The starting design is a 120-residue nanobody set against a PanZ acetyltransferase (GNAT) domain-containing protein from Gammaproteobacteria. All structures and binding effects here are computed predictions, not experimental findings.

Target: MPVVAEIVSEPSAQDLIDLKKTYENQDDWLQKAVAGDDMVVAGRFNDRLVCAFVLRNEADHWVLEKLQVREITRRRGVARQTLNSALKTLGFERPISADLSNHPELTDLFTELGFEATNEKTYQWQP

Starting nanobody: EVQLVESGGGLVQAGGSLRLSCAASGFTSDDLKMTWYRQAPGKEREWVAAIIRSGMAAYADSVKGRFTISRDNSKNTVYLQMNSLKPEDTAVYYCNVREITPSKRVRDYWGQGTQVTVSS

This is the structural model for those sequences.
Amino acid sequence: MPVVAEIVSEPSAQDLIDLKKTYENQDDWLQKAVAGDDMVVAGRFNDRLVCAFVLRNEADHWVLEKLQVREITRRRGVARQTLNSALKTLGFERPISADLSNHPELTDLFTELGFEATNEKTYQWQP
Amino acid sequence: EVQLVESGGGLVQAGGSLRLSCAASGFTSDDLKMTWYRQAPGKEREWVAAIIRSGMAAYADSVKGRFTISRDNSKNTVYLQMNSLKPEDTAVYYCNVREITPSKRVRDYWGQGTQVTVSS
């Protein structure tokens, strides 16, 4: 079964537990991320959330931040599946940018997903 | 047809209160995040507060403790109770609805705005 992406718009109690474990219990920012101006996108596998990232709202585009895989660090298979599912199925209508300056190891993954460099360290996906 | 009808703006003295409403109709999904934004003259549009269907809410730091967002799910109407108003709260207030469609697509809809003016 693949990881399937969804927008975290009405999380269940279990979904909130899963997200808190993914982000190591940073509870107050998670509520603001879910209810506020940003979007939280998560990957679901076997009815549990196993990966998440945040799309920060910049009006004319999204900024992808806080990509995190639960309990398995650096498992690009889960992150890849989550991002691929999100980009292909969630119908984003604005560009998504990512600053990979602190994560140069992710540039191949993001390029494979269709992001293109806009400068030395910033990558952008077009809908 | 999606429609957002804002109301409740006006002129009020500093320290006063206003209650904004936004009635939303024409959506195909119940998965609606309802948000208030504001824009003062010469400034960028600013996020103020938002609420999801379950009642989970969030506020900008500048209004926390003074503003309360609420919604009536049976009417798809969102409210913003604004207390202890300050001149810096003067702005056009915009209702936004972010819909997650049954096919899991994201759509944003905007109202026309309602003017709030707080005099000193």

Numbering runs sequentially along each chain, not by an antibody scheme, and residues are the nanobody's unless marked as the target's.

CDR1 and CDR2 meet a target loop at Ser9 and Glu10 and a target helix running from Gln31 to Ala35. Around the end of that helix, the nanobody's Lys33 hydrogen-bonds to the backbone of target Val34, Gly36 and Asp38. The framework also takes part: Tyr37 and Trp47 rest on target Asp37, and Asp61 forms a salt bridge with target Lys32. CDR3 lies across target Ile7, Met39 and Gly91. This design is the first template, meaning the best design so far, on which each mutant is built and against which it is judged.

Carrying A50I and I100P, the modeled complex appears far less stable than the template. Ala50 in CDR2 originally grazes target Ala35, and Ile100 in CDR3 rests on target Ile7. The mutant cannot be placed reliably, so there are no new contacts to read. Crowding at position 50 or a proline-stiffened CDR3 could each be responsible.

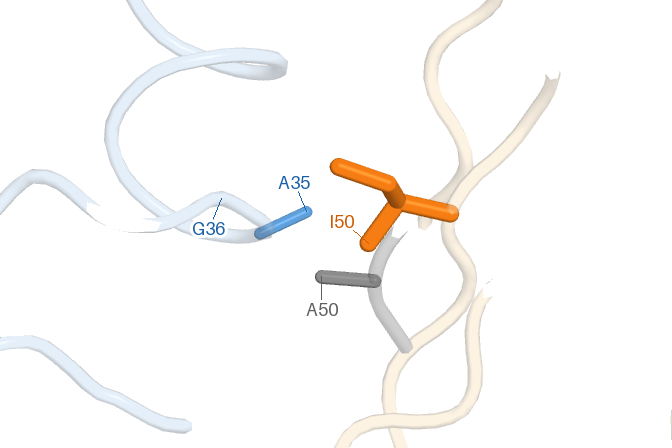
A50I is shown with the old side chain in gray, the new one in orange, and target Ala35 and Gly36 in blue. Each close-up shows one of several predicted models, with close polar atoms joined by dashes; a bond that most other predictions lack is treated as absent in the text.

What is modeled next is S103P, and it appears to impair binding. This CDR3 serine only brushes target Thr89, and proline brushes target Thr89 and Leu90. Elsewhere, Arg98 loses its hydrogen bond to the backbone of target Asp38, and Tyr37 and Arg105 lose packing, which suggests that the rigid ring shifts how the nanobody sits.

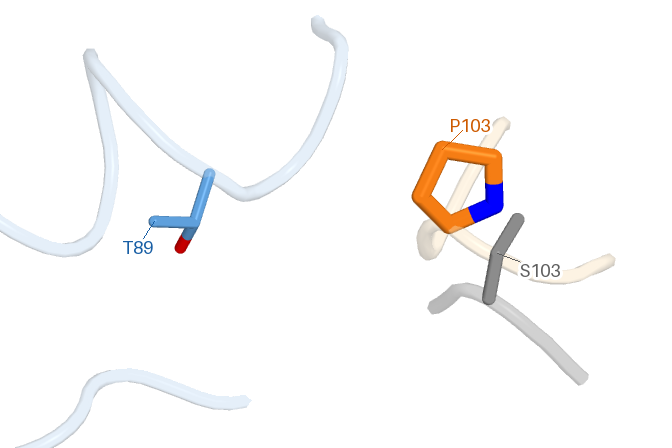
S103P is shown beside target Thr89.

The mutant with I100V and K104L is predicted to lose affinity. Leu104 packs against target Ile7 and Leu90, which the lysine hardly reaches, but the shorter Val100 lets go of target Ile7. Met56 and Ala58 also come off target Ala35. The gains, including a salt bridge from Arg105 to target Glu93, apparently do not cover these losses.

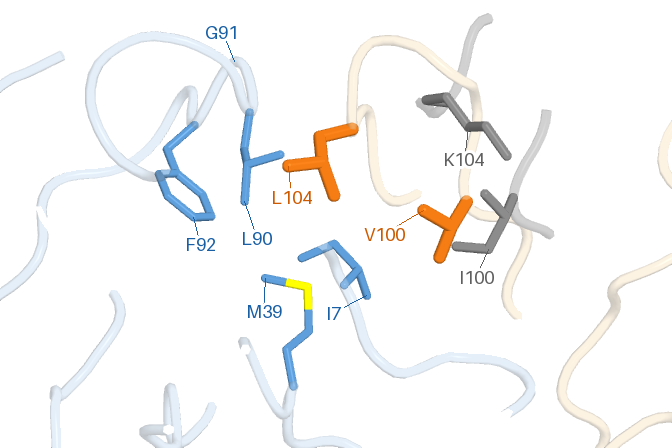
K104L and I100V are shown with target Ile7, Met39 and Leu90, the old binder overlaid on the new pose.

Introduce P102E and R105Y, and what you get is a predicted improvement in binding. Position 102 has no lasting target contact before or after. Where Arg105 leans on target Gly91, Tyr105 packs against target Met39 and makes a backbone-to-backbone hydrogen bond with target Leu90. Although Val106 loses its packing, Ser103 now lies against target Glu6 and pairs its backbone with that of target Ile7. CDR3 seems to settle along the target strand, though neither mutation can be credited alone. This mutant becomes the template.

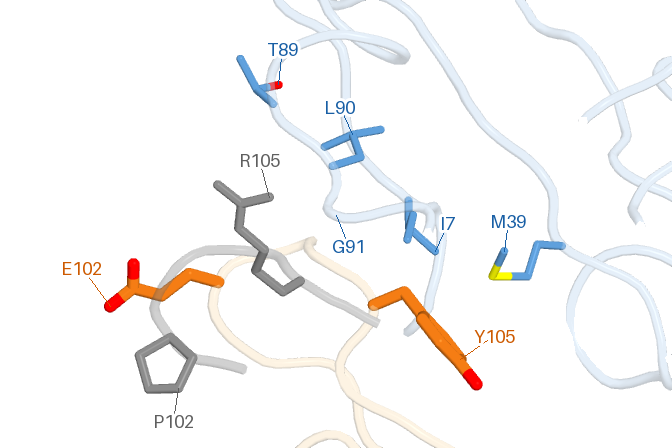
R105Y and P102E are shown with target Ile7, Met39, Leu90 and Gly91.

The modeled complex suggests that R53S with S103A greatly loosens binding. Ser53 keeps the backbone hydrogen bond to target Glu10 and adds another through its side chain. Ala103, however, gives up target Glu6 and Ile7 and merely skims target Thr89. The lost strand pairing is the likelier cause, though the two mutations are not separated here.

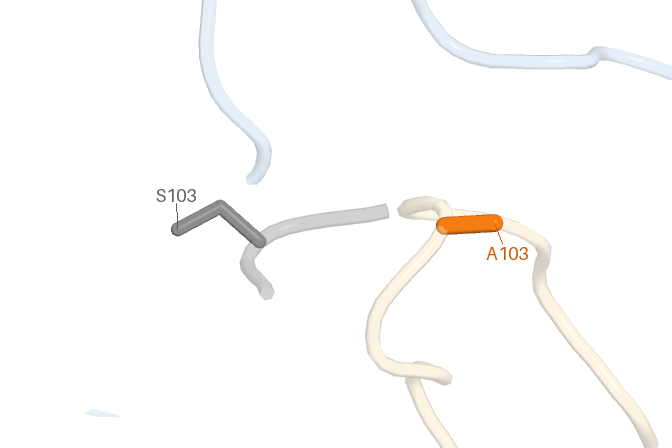
S103A is shown with the old binder overlaid on the new pose and no target residue near enough to draw.

Once M56V and Y105F are in the sequence, affinity is expected to be lower. Met56 in CDR2 spans target Leu16, Gln31 and Val34, of which valine reaches only Gln31. Phe105 lies on target Leu90 and Gly91 but lacks the tyrosine's backbone hydrogen bond and its contact with target Met39. Either the shorter side chain or the missing hydroxyl could matter.

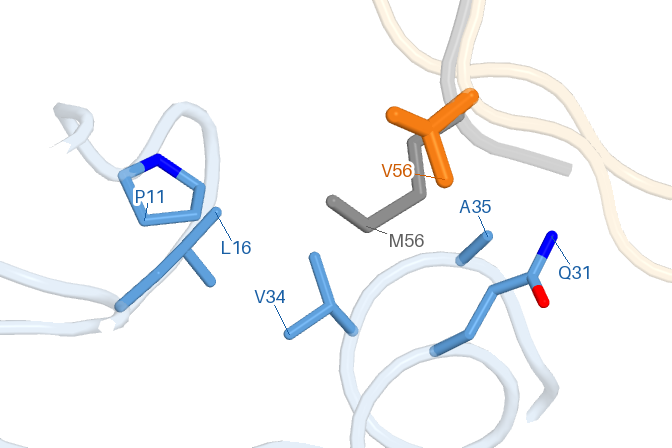
M56V is shown among target Pro11, Leu16, Gln31 and Val34.

With I51V and R53K, the modeled complex appears about as stable as the template, which stays in place. Either residue at position 51 makes only glancing contact with target Ala35. Lys53 holds target Glu10 through its backbone just as arginine does, so these conservative CDR2 swaps leave the contacts intact.

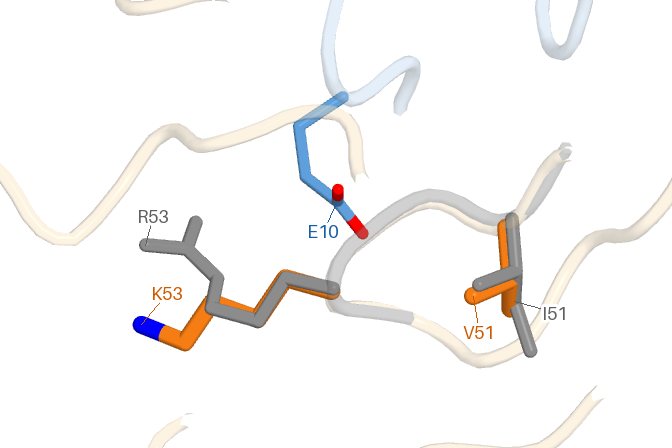
R53K and I51V are shown with target Glu10.

Modeled together, I52K and R53L appear to impair binding severely. Ile52 rests on target Glu10, whereas Lys52 reaches target Ser9, Val34 and Ala35. It hydrogen-bonds to the backbone of target Val34, and Lys33 loses that same bond, as though the two lysines compete. Leu53 also drops the backbone bond to target Glu10, so the blame may be shared.

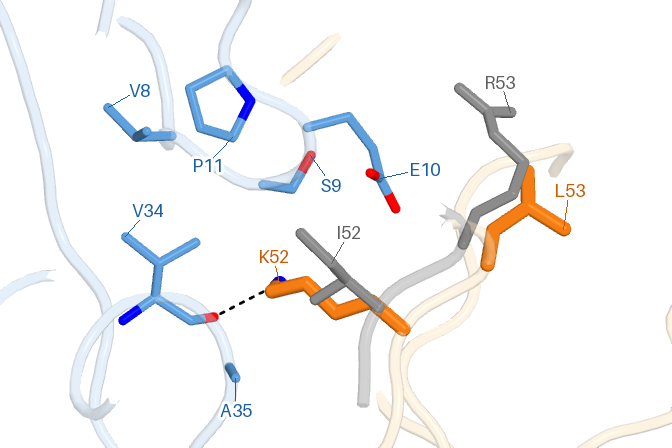
I52K and R53L are shown with target Ser9, Glu10, Val34 and Ala35.

The R53K mutant is predicted to keep roughly the template's affinity. The backbone bond to target Glu10 persists, and the lysine adds some packing there without evident benefit. One long, positive side chain seems to serve as well as the other, and the template keeps its arginine.

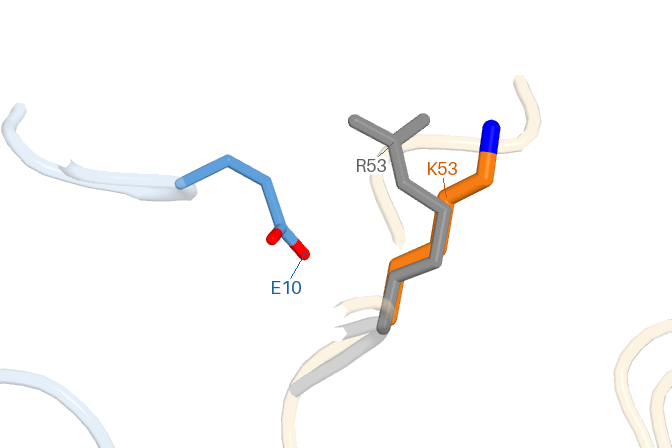
R53K is shown next to target Glu10.

Introduce S103P into the present template, and what you get is a steep decline in predicted binding. Serine here packs against target Glu6 and pairs with the backbone of target Ile7, while proline retains only a faint touch on target Leu90. Proline has no amide hydrogen to donate and restricts backbone shape. It plausibly costs more than before because there is now a strand pairing to break.

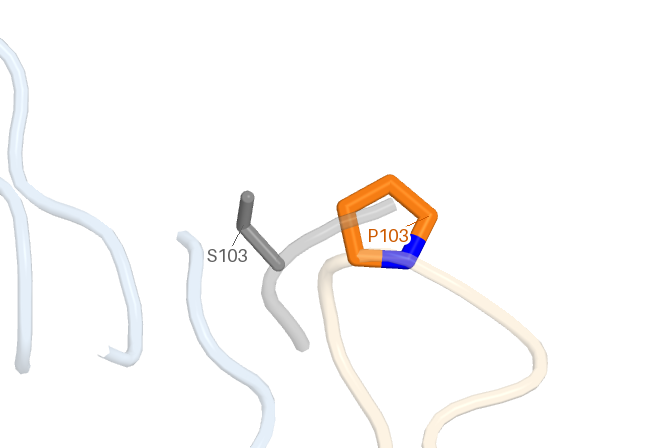
S103P is shown with the old binder superimposed on the new pose and no target residue within drawing range.

The modeled complex suggests that I52N tightens binding. Asparagine preserves the isoleucine's packing on target Glu10 and adds a hydrogen bond to the backbone of target Ser9. Ala50 settles onto target Gly36, while a few contacts lapse, including the bond from Lys33 to target Asp38. A compact amide probably suits this polar loop because it can satisfy a backbone group that a hydrocarbon cannot. I52N is carried forward into the template.

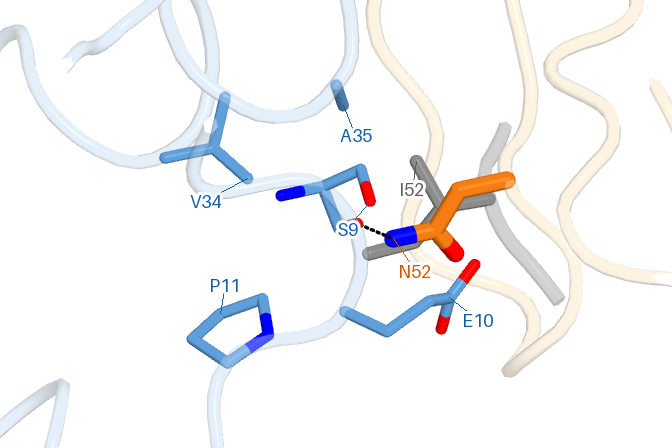
I52N is shown with target Ser9, Glu10 and Pro11.

Once D31K and Y59E are in place, computed affinity is lower. Asp31 in CDR1 hydrogen-bonds to target Ser9 but sits near the like charge of target Glu10. Reversing the charge yields no salt bridge, as Lys31 finds no steady partner at all. Position 59 stays at the fringe of target Lys32, leaving the lost hydrogen bond as the more visible explanation.

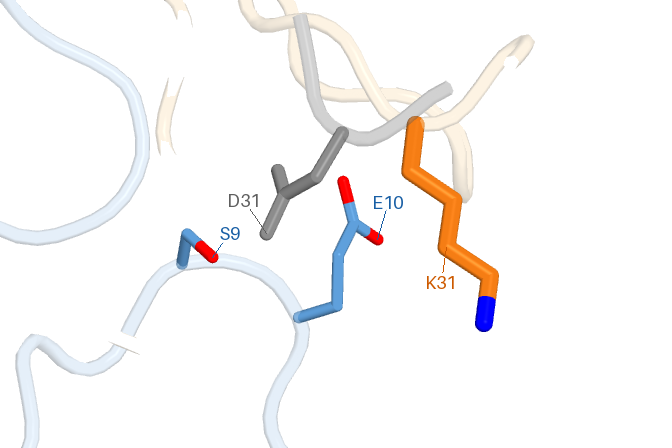
D31K is shown beside target Ser9 and Glu10.

Carrying N52I and R53V, the predicted complex appears less stable than the template. Ile52 packs against target Glu10 and Ala35 but forfeits the hydrogen bond to target Ser9, and Ala50 leaves target Gly36. Val53 keeps its backbone bond to target Glu10. The result fits the earlier preference for asparagine, although valine may contribute.

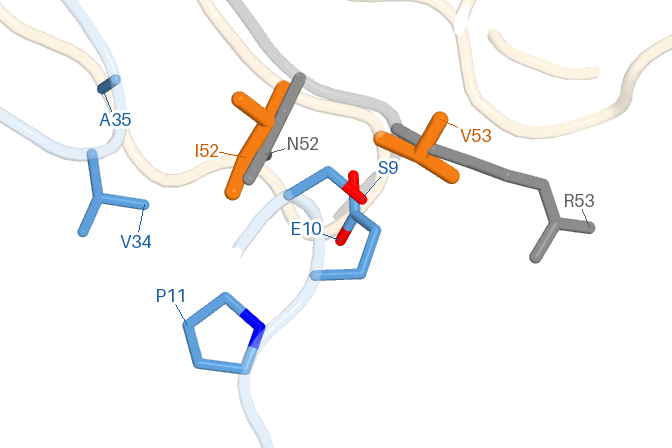
N52I and R53V are shown with target Ser9, Glu10 and Ala35.

What is modeled in this case is A50Y, and it appears to impair binding drastically. Ala50 sits directly against target Gly36, and with tyrosine there no trustworthy arrangement of the complex emerges. The earlier mutant containing A50I behaves the same way, suggesting that this spot has little room for a larger side chain.

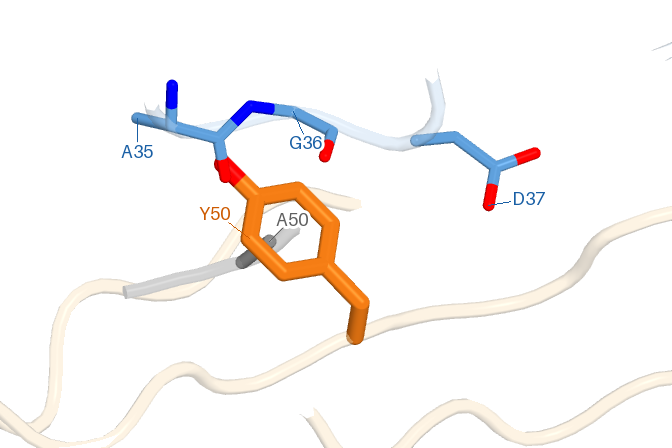
A50Y is shown with target Ala35, Gly36 and Asp37.

The K33E mutant is expected to lose a great deal of affinity. Lys33 lies on target Ala35 and hydrogen-bonds to the backbone of target Val34 and Gly36, whereas the mutant has no dependable binding position. Carbonyl oxygens at the end of a helix favor a positive donor. Glutamate cannot fill that role, and target Asp37 and Asp38 probably repel it.

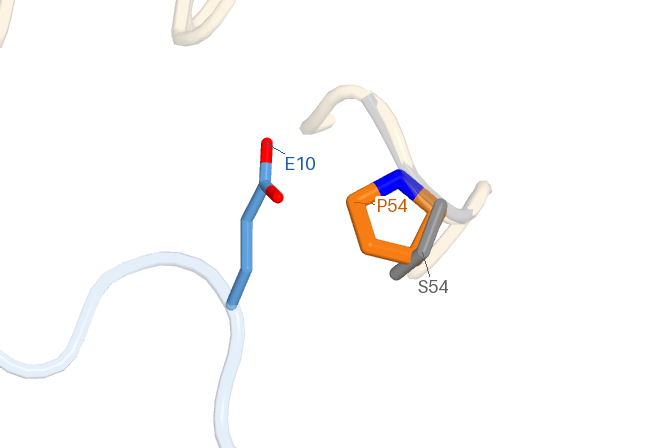
S54P is shown beside target Glu10, for comparison with the mutation described next.

Introduce S54P, and what you get is a predicted decline in binding. Ser54 hydrogen-bonds to target Glu10 through both backbone and side chain, while proline can only pack against it. Arg53 trades its backbone bond for a salt bridge to that glutamate, which apparently does not make up for the missing donors. In the order of testing, this mutant comes just before K33E, and both are compared with the same template.

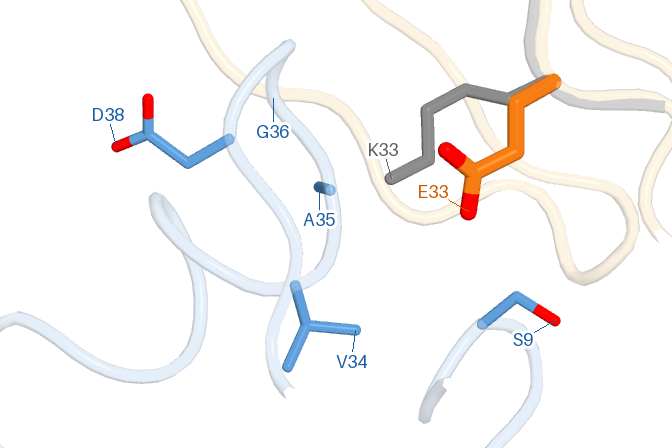
K33E is shown with target Val34, Ala35, Gly36 and Asp38, the mutant overlaid on the earlier design's pose.

The modeled complex suggests that I100S loosens binding sharply. Ile100 only skims target Ile7 and Ser9, and serine makes no stable contact, so the local change hardly explains the effect. Farther away, Ala50 leaves target Gly36, Asp61 loses its salt bridge to target Lys32, and Tyr105 loses its bond to target Leu90. The isoleucine may help hold CDR3 in shape.

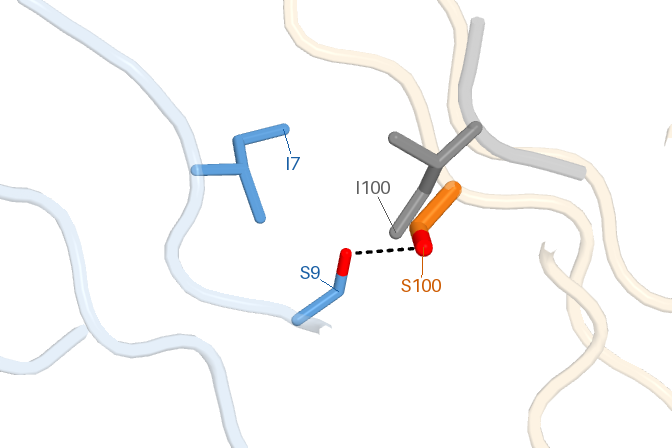
I100S is shown near target Ile7 and Ser9.

Once I100F and V106L are in the sequence, predicted affinity is lower. Phe100 packs against target Ile7 and Ser9 more fully than isoleucine does, while Leu106 loses the valine's marginal contact with target Glu93. These contacts do not readily explain the decline.

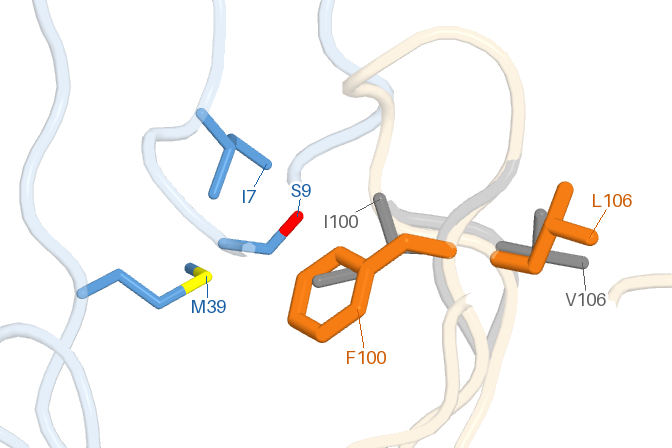
I100F and V106L are shown with target Ile7, Ser9 and Met39.

The best design overall is the template carrying I52N, P102E and R105Y. It is predicted to bind better than the start, and its interface is modeled with confidence.

Final nanobody: EVQLVESGGGLVQAGGSLRLSCAASGFTSDDLKMTWYRQAPGKEREWVAAINRSGMAAYADSVKGRFTISRDNSKNTVYLQMNSLKPEDTAVYYCNVREITESKYVRDYWGQGTQVTVSS

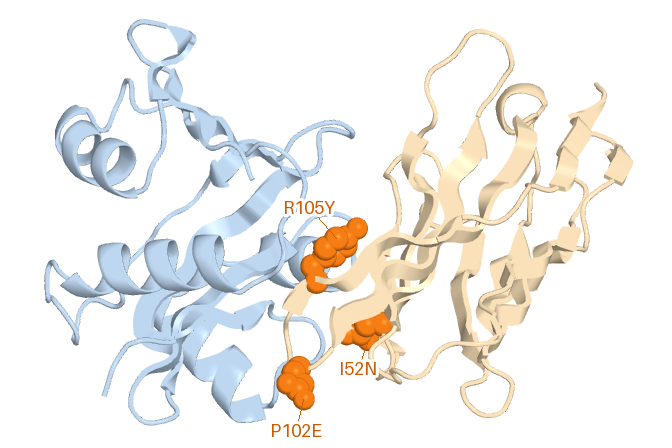
The whole final complex is shown with the target in pale blue, the nanobody in pale orange, and the side chains from I52N, P102E and R105Y as orange spheres.

The predictions favor a binder that engages this target's exposed backbone. At the end of the target helix, that means a positive donor at position 33 and a small residue at 50. Met56 supplies long nonpolar reach, while framework Tyr37, Trp47 and Asp61 hold target Lys32 and Asp37. Around target Ser9 and Glu10, they favor compact hydrogen-bonding residues: Asp31, Asn52 and Ser54. Position 53 binds through its backbone and accepts arginine or lysine.

In CDR3, the favored combination is Ile100, Ser103 paired with target Ile7, and Tyr105 paired with target Leu90, with Glu102 present but its contribution unresolved. The predictions argue against bulk at 50, negative charge at 33, proline at 54 or 103, and serine at 100. Extra contacts alone are a poor guide, since several mutants gain some and still lose predicted affinity.